The site on the target, Glo, poses a mixed chemical problem. Its helices present aliphatic and aromatic side chains right beside polar groups and charges of both signs, so a binder has to cover greasy surface without stranding its polar neighbors. The binder here is a 118-residue nanobody. All structures and changes in binding described below come from prediction, and none has been measured.

Target sequence: MRLLPLLLLFSTSAFASTDCEKAESMLSPSVHLVVQALRLHKQNADHKTIAQWRVNTFNPEIEKIITANELSPKELMSPDLSLTREVYNDVMMRSKIYVGHVYSYSKGTINEDAVEEQRKAINAVVQKFKSICVSQ

Starting nanobody: QVQLVETGGGLVQAGGSLRLSCATSGFLSIDKIVGWYRQAPGKERELVASILFYKSAIYADSVKGRFTISRDNAKNTISLEMNSLKPDDTAVYYCNIFELSDGWVDNWGQGTQVTVSS

Residues are numbered sequentially along each chain, not by an antibody scheme. Every substitution is in the nanobody, and each trial is compared with the parent, meaning the best design up to that point.

## Trial 1: I33E

I33, in CDR1, rests against the target's V31. Incorporating I33E is predicted to boost affinity, and this design becomes the parent. The glutamate lies against Glo's H32 and hydrogen bonds to it. Elsewhere, binder L47 meets H32, K55 meets target E24, and L100 gains a backbone hydrogen bond to target Q127. A polar partner for the histidine seems to be worth more than the hydrophobic contact it replaces.

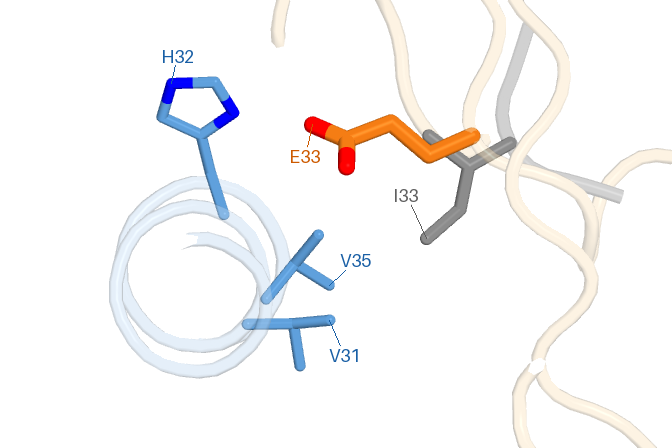
I33E beside target V31, H32 and V35, with the old side chain gray, the new one orange and target residues blue. Here and below, any dashes link polar atoms that lie close in one sampled model; the text counts only contacts that most of the models share.

## Trial 2: Y54R+S101G

Y54, in CDR2, has a backbone hydrogen bond to Glo's E24, while S101, in CDR3, only grazes Glo's N123 and Q127. With Y54R+S101G under evaluation, the result is a tighter predicted binder than the parent, and both substitutions carry forward. R54 keeps the E24 bond and adds one to the backbone of target C133. G101 forms a backbone hydrogen bond to N123, though binder K55 no longer lies against E24. Arginine's reach and glycine's flexibility could each help, and their shares cannot be separated.

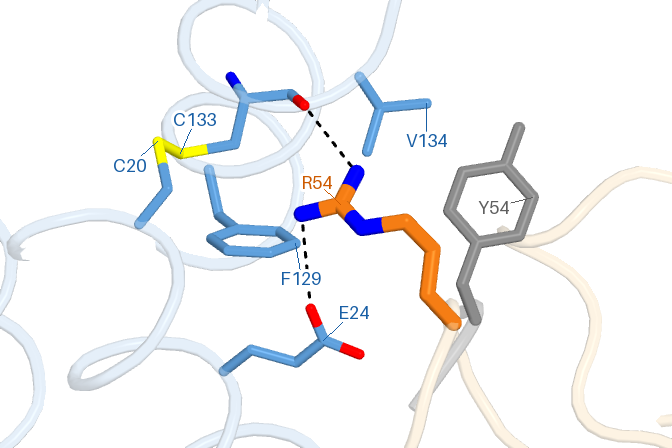
Y54R with target C20, E24, F129, C133 and V134.

## Trial 3: L28I

L28, in CDR1, has no lasting contact with the target. The call for L28I is that predicted binding is down, so the parent stays. Isoleucine makes no steady contact either, but binder R54 loses its bond to Glo's C133. Branching closer to the backbone may reshape the loop, although the local contacts offer no explanation.

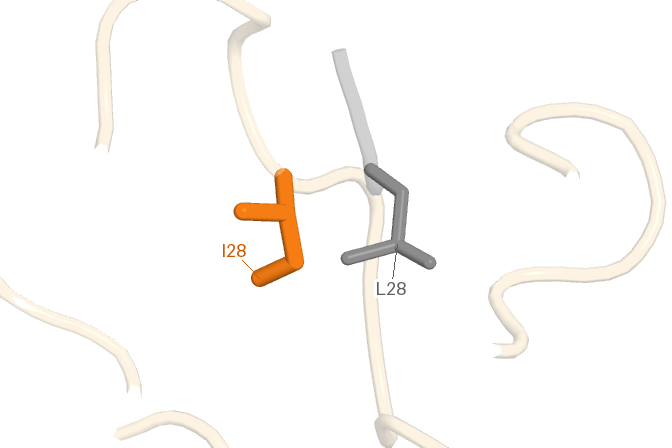
L28I, with no target residue near enough to be drawn.

## Trial 4: D106E

D106, in CDR3, forms a salt bridge with the target's R39. The annotation for D106E is affinity-reducing in the model, and it is not kept. Glutamate still makes the bridge, but binder N96 loses its hydrogen bond to R39, and K55 loses a salt bridge with target E21. The extra methylene probably disturbs an arrangement in which several binder groups share one arginine. Charge alone appears insufficient here.

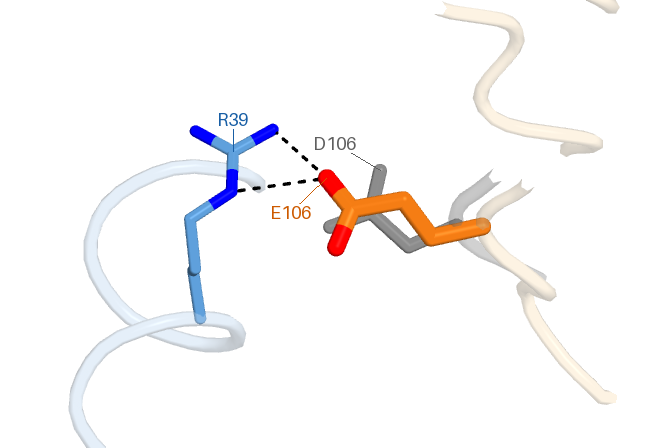
D106E with target R39.

## Trial 5: N96E+D106G

Both CDR3 residues hold Glo's R39, N96 through a hydrogen bond and D106 through a salt bridge. N96E+D106G is predicted to be strongly unfavorable for binding and is dropped. E96 takes over the salt bridge, G106 has no stable contact, and the bridge from binder K55 to target E21 disappears. Moving the acid apparently does not replace the original pair of partners, though either substitution could be responsible.

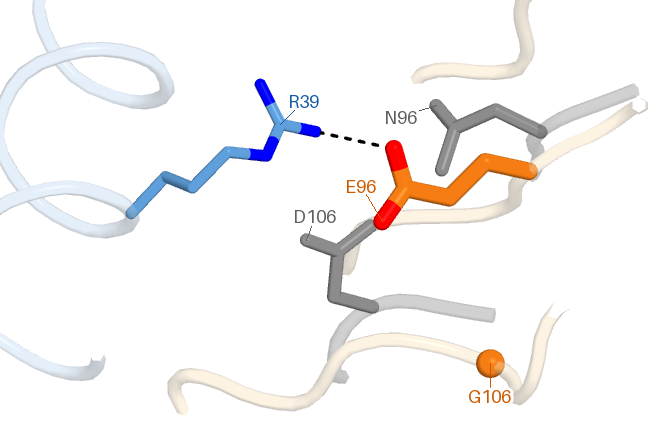
N96E+D106G with target R39.

## Trial 6: D31S

D31, in CDR1, lies along the target's K130 and forms a salt bridge with it. After D31S, predicted binding deteriorates sharply, and the parent stands. Serine still touches K130 but cannot pair with its charge. Binder E33 also stops leaning on target H32, while L52 and R54 lose their backbone hydrogen bonds to target S28 and E24, respectively. The salt bridge may help seat both CDR1 and CDR2.

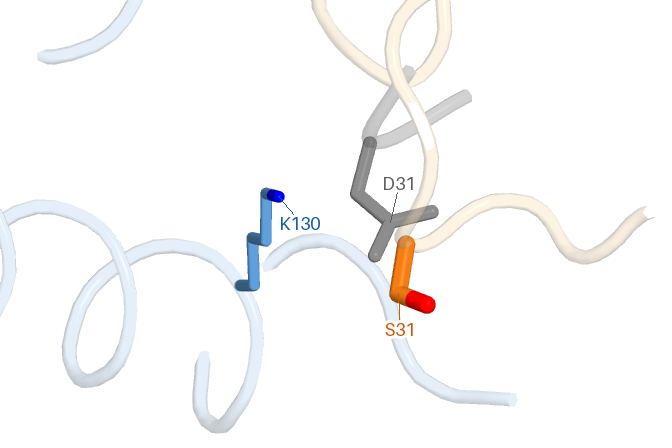
D31S with target K130.

## Trial 7: F27Y

F27, in CDR1, makes no persistent contact with Glo. Incorporating F27Y is expected to leave affinity about the same, and the parent is retained. The tyrosine also finds no steady partner, so its added hydroxyl presumably has little to contribute. Binder I58 loses contact with target P29 at no evident cost.

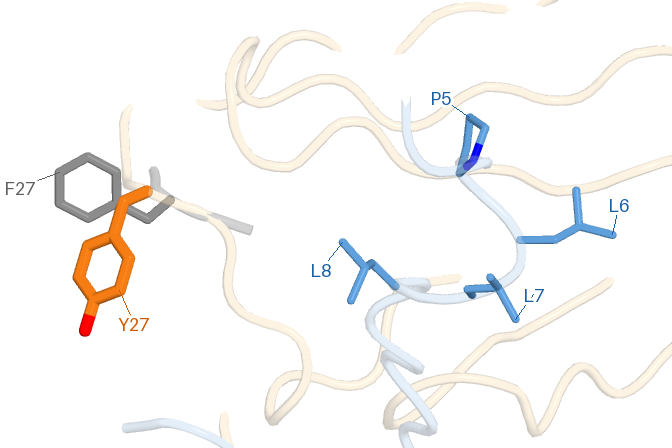
F27Y with target P5, L6, L7 and L8.

## Trial 8: I30S+F98V

I30, in CDR1, sits against Glo's V134, and F98, in CDR3, covers Glo's V35 and L38. The I30S+F98V variant is modelled as binding about as tightly as the parent, which it does not replace. S30 only brushes V134, and V98 reaches V35 but not L38. Meanwhile, binder W104 gains contacts with target V31 and V35 and a backbone hydrogen bond to K42. The tryptophan may be compensating for the smaller side chains.

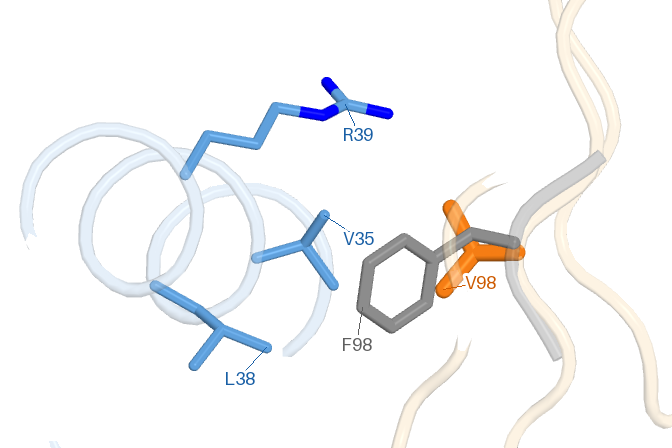
F98V with target V35, L38 and R39.

## Trial 9: W104N+D106E

W104, in CDR3, spreads across the target's V34, L38, R119 and N123 and hydrogen bonds to N123. D106 pairs with target R39. For W104N+D106E, the predicted call is that binding is far down, and neither substitution is kept.

The nanobody shifts on the target. N104 has no steady contact, and E106 merely skims target Q43. Binder L100 trades its contacts with target V31 and Q127 for a backbone bond to R119, among other rearrangements. D106E alone carries a smaller predicted penalty and keeps its bridge, which suggests that removing the broad indole ring adds substantial damage.

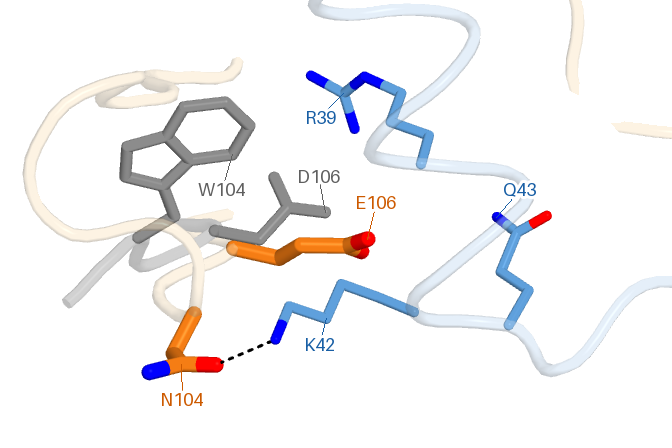
W104N+D106E with target R39, K42 and Q43, the old binder superimposed on the new pose.

## Trial 10: E33N+L52T

E33 touches and hydrogen bonds to Glo's H32. L52, in CDR2, nestles against Glo's S28 and V31, with a backbone hydrogen bond to S28. E33N+L52T is annotated as strongly affinity-reducing in the prediction, leaving the parent in place.

The pose moves. N33 still hydrogen bonds to H32, now including its backbone, while T52 touches S28, P29 and H32 but loses V31 and the backbone bond. Binder F53 comes away from target L27 and F129. New polar contacts seem unable to offset the lost hydrophobic fit, but this pair does not isolate the cause.

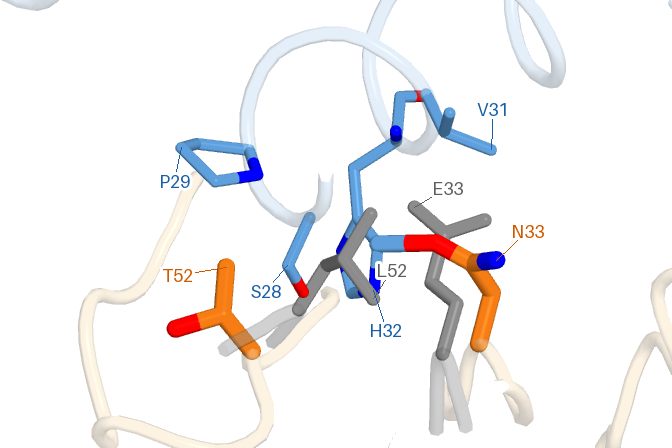
E33N+L52T with target S28, P29, V31 and H32, the old binder overlaid on the new pose.

## Trial 11: L52N

Here L52, with its contacts to target S28 and V31, changes alone. L52N is computed to be highly unfavorable for binding and is discarded. The pose again shifts: N52 lies against target H32, and binder F53 leaves target E24 and L27. Asparagine is close to leucine in size but polar, so leucine's nonpolar fit against V31 likely helps position CDR2. L52T may have a similar effect in the previous trial.

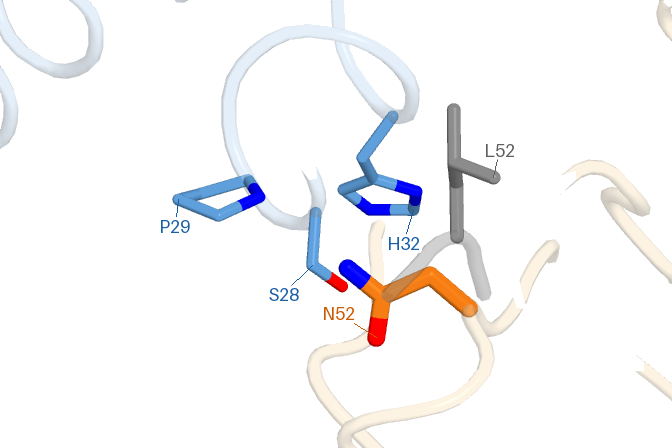
L52N with target S28, P29 and H32, the old binder laid over the new pose.

## Trial 12: S56K+D106G

S56, in CDR2, is only in marginal contact with Glo's E24 and S28, whereas D106 bridges to Glo's R39. Modelled binding deteriorates greatly after S56K+D106G, so the parent is unchanged. Neither new residue holds the target, even with E24 near the lysine. Binder F98 exchanges target L38 for R39, and W104 loses target R119. The missing salt bridge is the likelier cause, consistent with trial 5, although D106G is never tested alone.

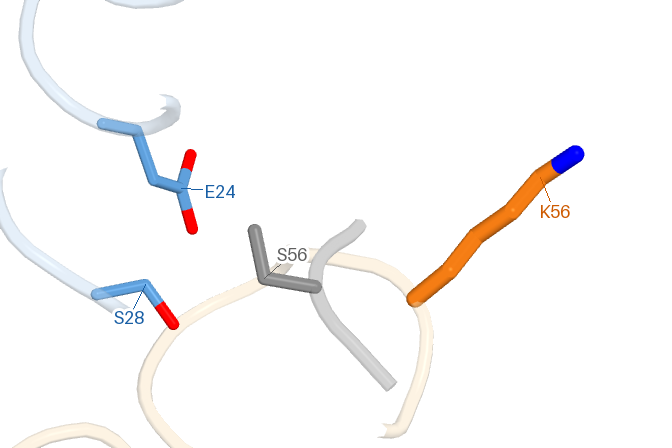
S56K with target E24 and S28.

## Trial 13: G103Q

G103, in CDR3, makes only glancing contact with the target's R119. Incorporating G103Q is predicted to raise affinity, and the variant becomes the parent. Glutamine's contact with R119 is just as faint. Binder E33 no longer presses on target H32, and K55 loses its bridge to target E21, so the contacts do not explain the gain. Replacing glycine might steady the loop, but that is conjecture.

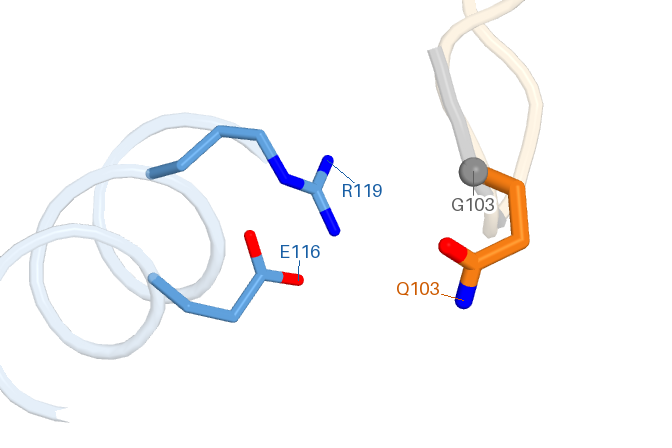
G103Q with target E116 and R119.

## Trial 14: D31G

In the new parent, D31 still touches Glo's K130 and pairs with its charge. Evaluating D31G gives a looser predicted binder, which is set aside. Glycine scarcely reaches K130, and binder R54 loses its bond to target C133, although F53 gains target V126. The penalty is milder than for serine, on a different parent, but both results point to a role for the carboxylate.

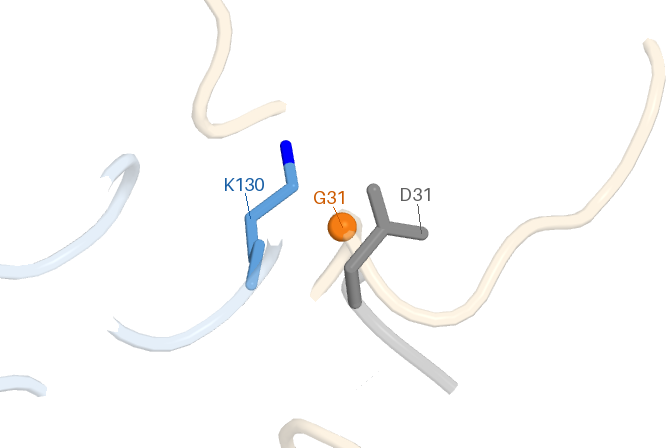
D31G with target K130.

## Trial 15: F98V

F98, which covers the target's V35 and L38, now changes without I30S. The call for F98V is that predicted binding is flat, and phenylalanine stays. As in trial 8, valine keeps only V35, while binder W104 picks up target V31 and V35. A smaller hydrophobic residue seems acceptable here, perhaps because the tryptophan shares the same patch.

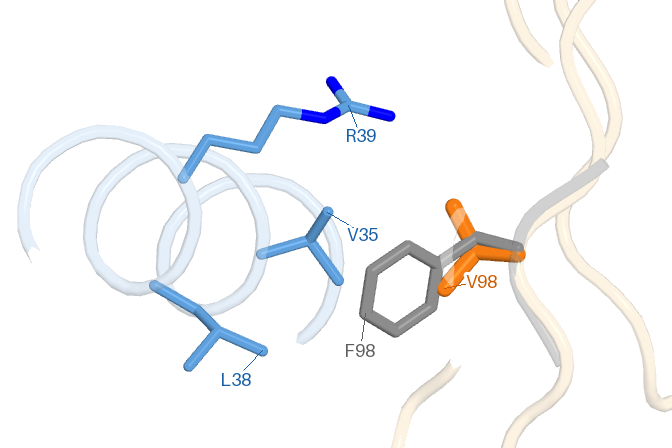
F98V with target V35, L38 and R39.

## Trial 16: F53V

F53, in CDR2, fits against Glo's E24, L27 and F129. The computed annotation for F53V is strongly affinity-reducing, and the parent holds. Valine makes only faint contact with target E24, K130 and V134. Binder R54 loses its bond to target C133, and K55 its backbone bond to E24. Valine is probably too short to reach L27 and F129, leaving the adjacent loop residues unsupported.

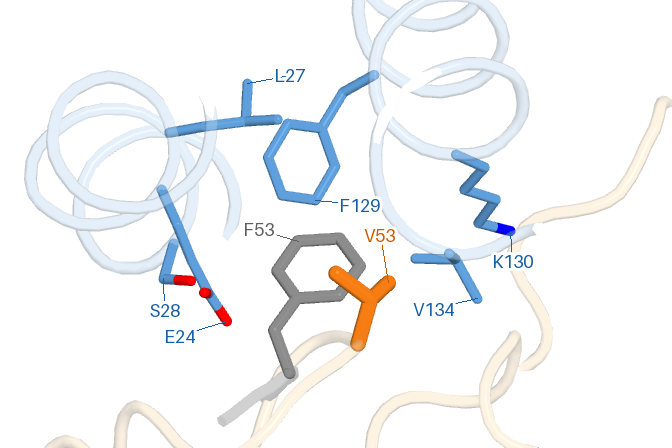
F53V with target E24, L27, S28, F129, K130 and V134.

## Trial 17: L52A+F98I

L52 engages the target's S28 and V31, and F98 its V35 and L38. L52A+F98I is predicted to be very unfavorable for binding and is not adopted. A52 touches only S28, without the backbone bond, and I98 touches only V35. Binder F53 gains target V126 and W104 gains V35. Since valine is tolerated at 98, L52A is the likelier cause, though it is not isolated.

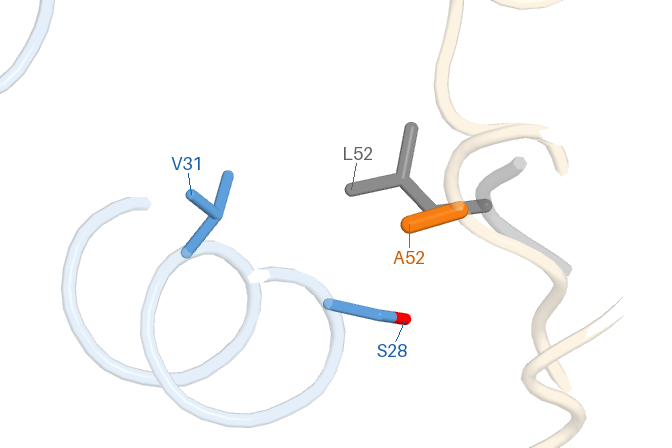
L52A with target S28 and V31.

## The resulting design

The best design is that of trial 13, carrying I33E+Y54R+S101G+G103Q. It is predicted to bind far better than the starting nanobody, and its interface is modelled with confidence.

Final nanobody: QVQLVETGGGLVQAGGSLRLSCATSGFLSIDKEVGWYRQAPGKERELVASILFRKSAIYADSVKGRFTISRDNAKNTISLEMNSLKPDDTAVYYCNIFELGDQWVDNWGQGTQVTVSS

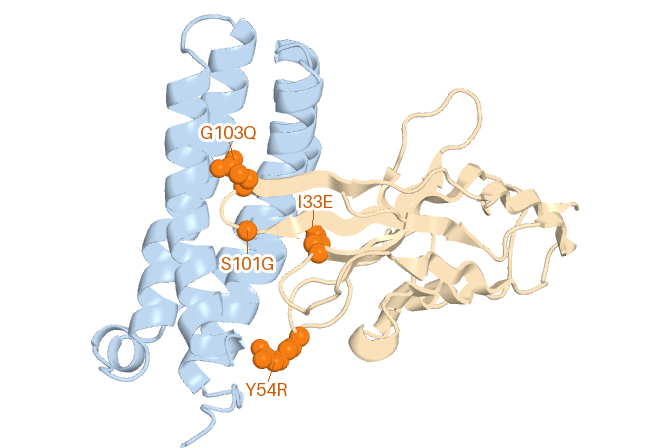
The whole final complex, with Glo pale blue, the nanobody pale orange and side chains that differ from the start as orange spheres.

## What Glo wants from a binder

The predictions favor sizeable hydrophobic side chains at three binder positions: leucine at 52 against target S28 and V31, phenylalanine at 53 against L27 and F129, and probably tryptophan at 104 across V34, L38, R119 and N123.

Around these, they favor well-placed polar partners. Binder D31 pairs with target K130, and E33 hydrogen bonds to H32. Target R39 is best served by the short aspartate at 106, alongside binder N96 and framework Y37. R54, which in the final model forms a salt bridge with target E24, is favored in combination with G101. Q103 is favored for reasons that remain unclear.

Binder positions 27 and 98, and apparently 30, tolerate the replacements tried without predicted gain. The changes to avoid are smaller or polar residues at 52, a smaller one at 53 or 104, loss of the acid at 31, and lengthening or relocating the acid at 106. Even a conservative substitution away from the interface, such as L28I, can lower predicted affinity.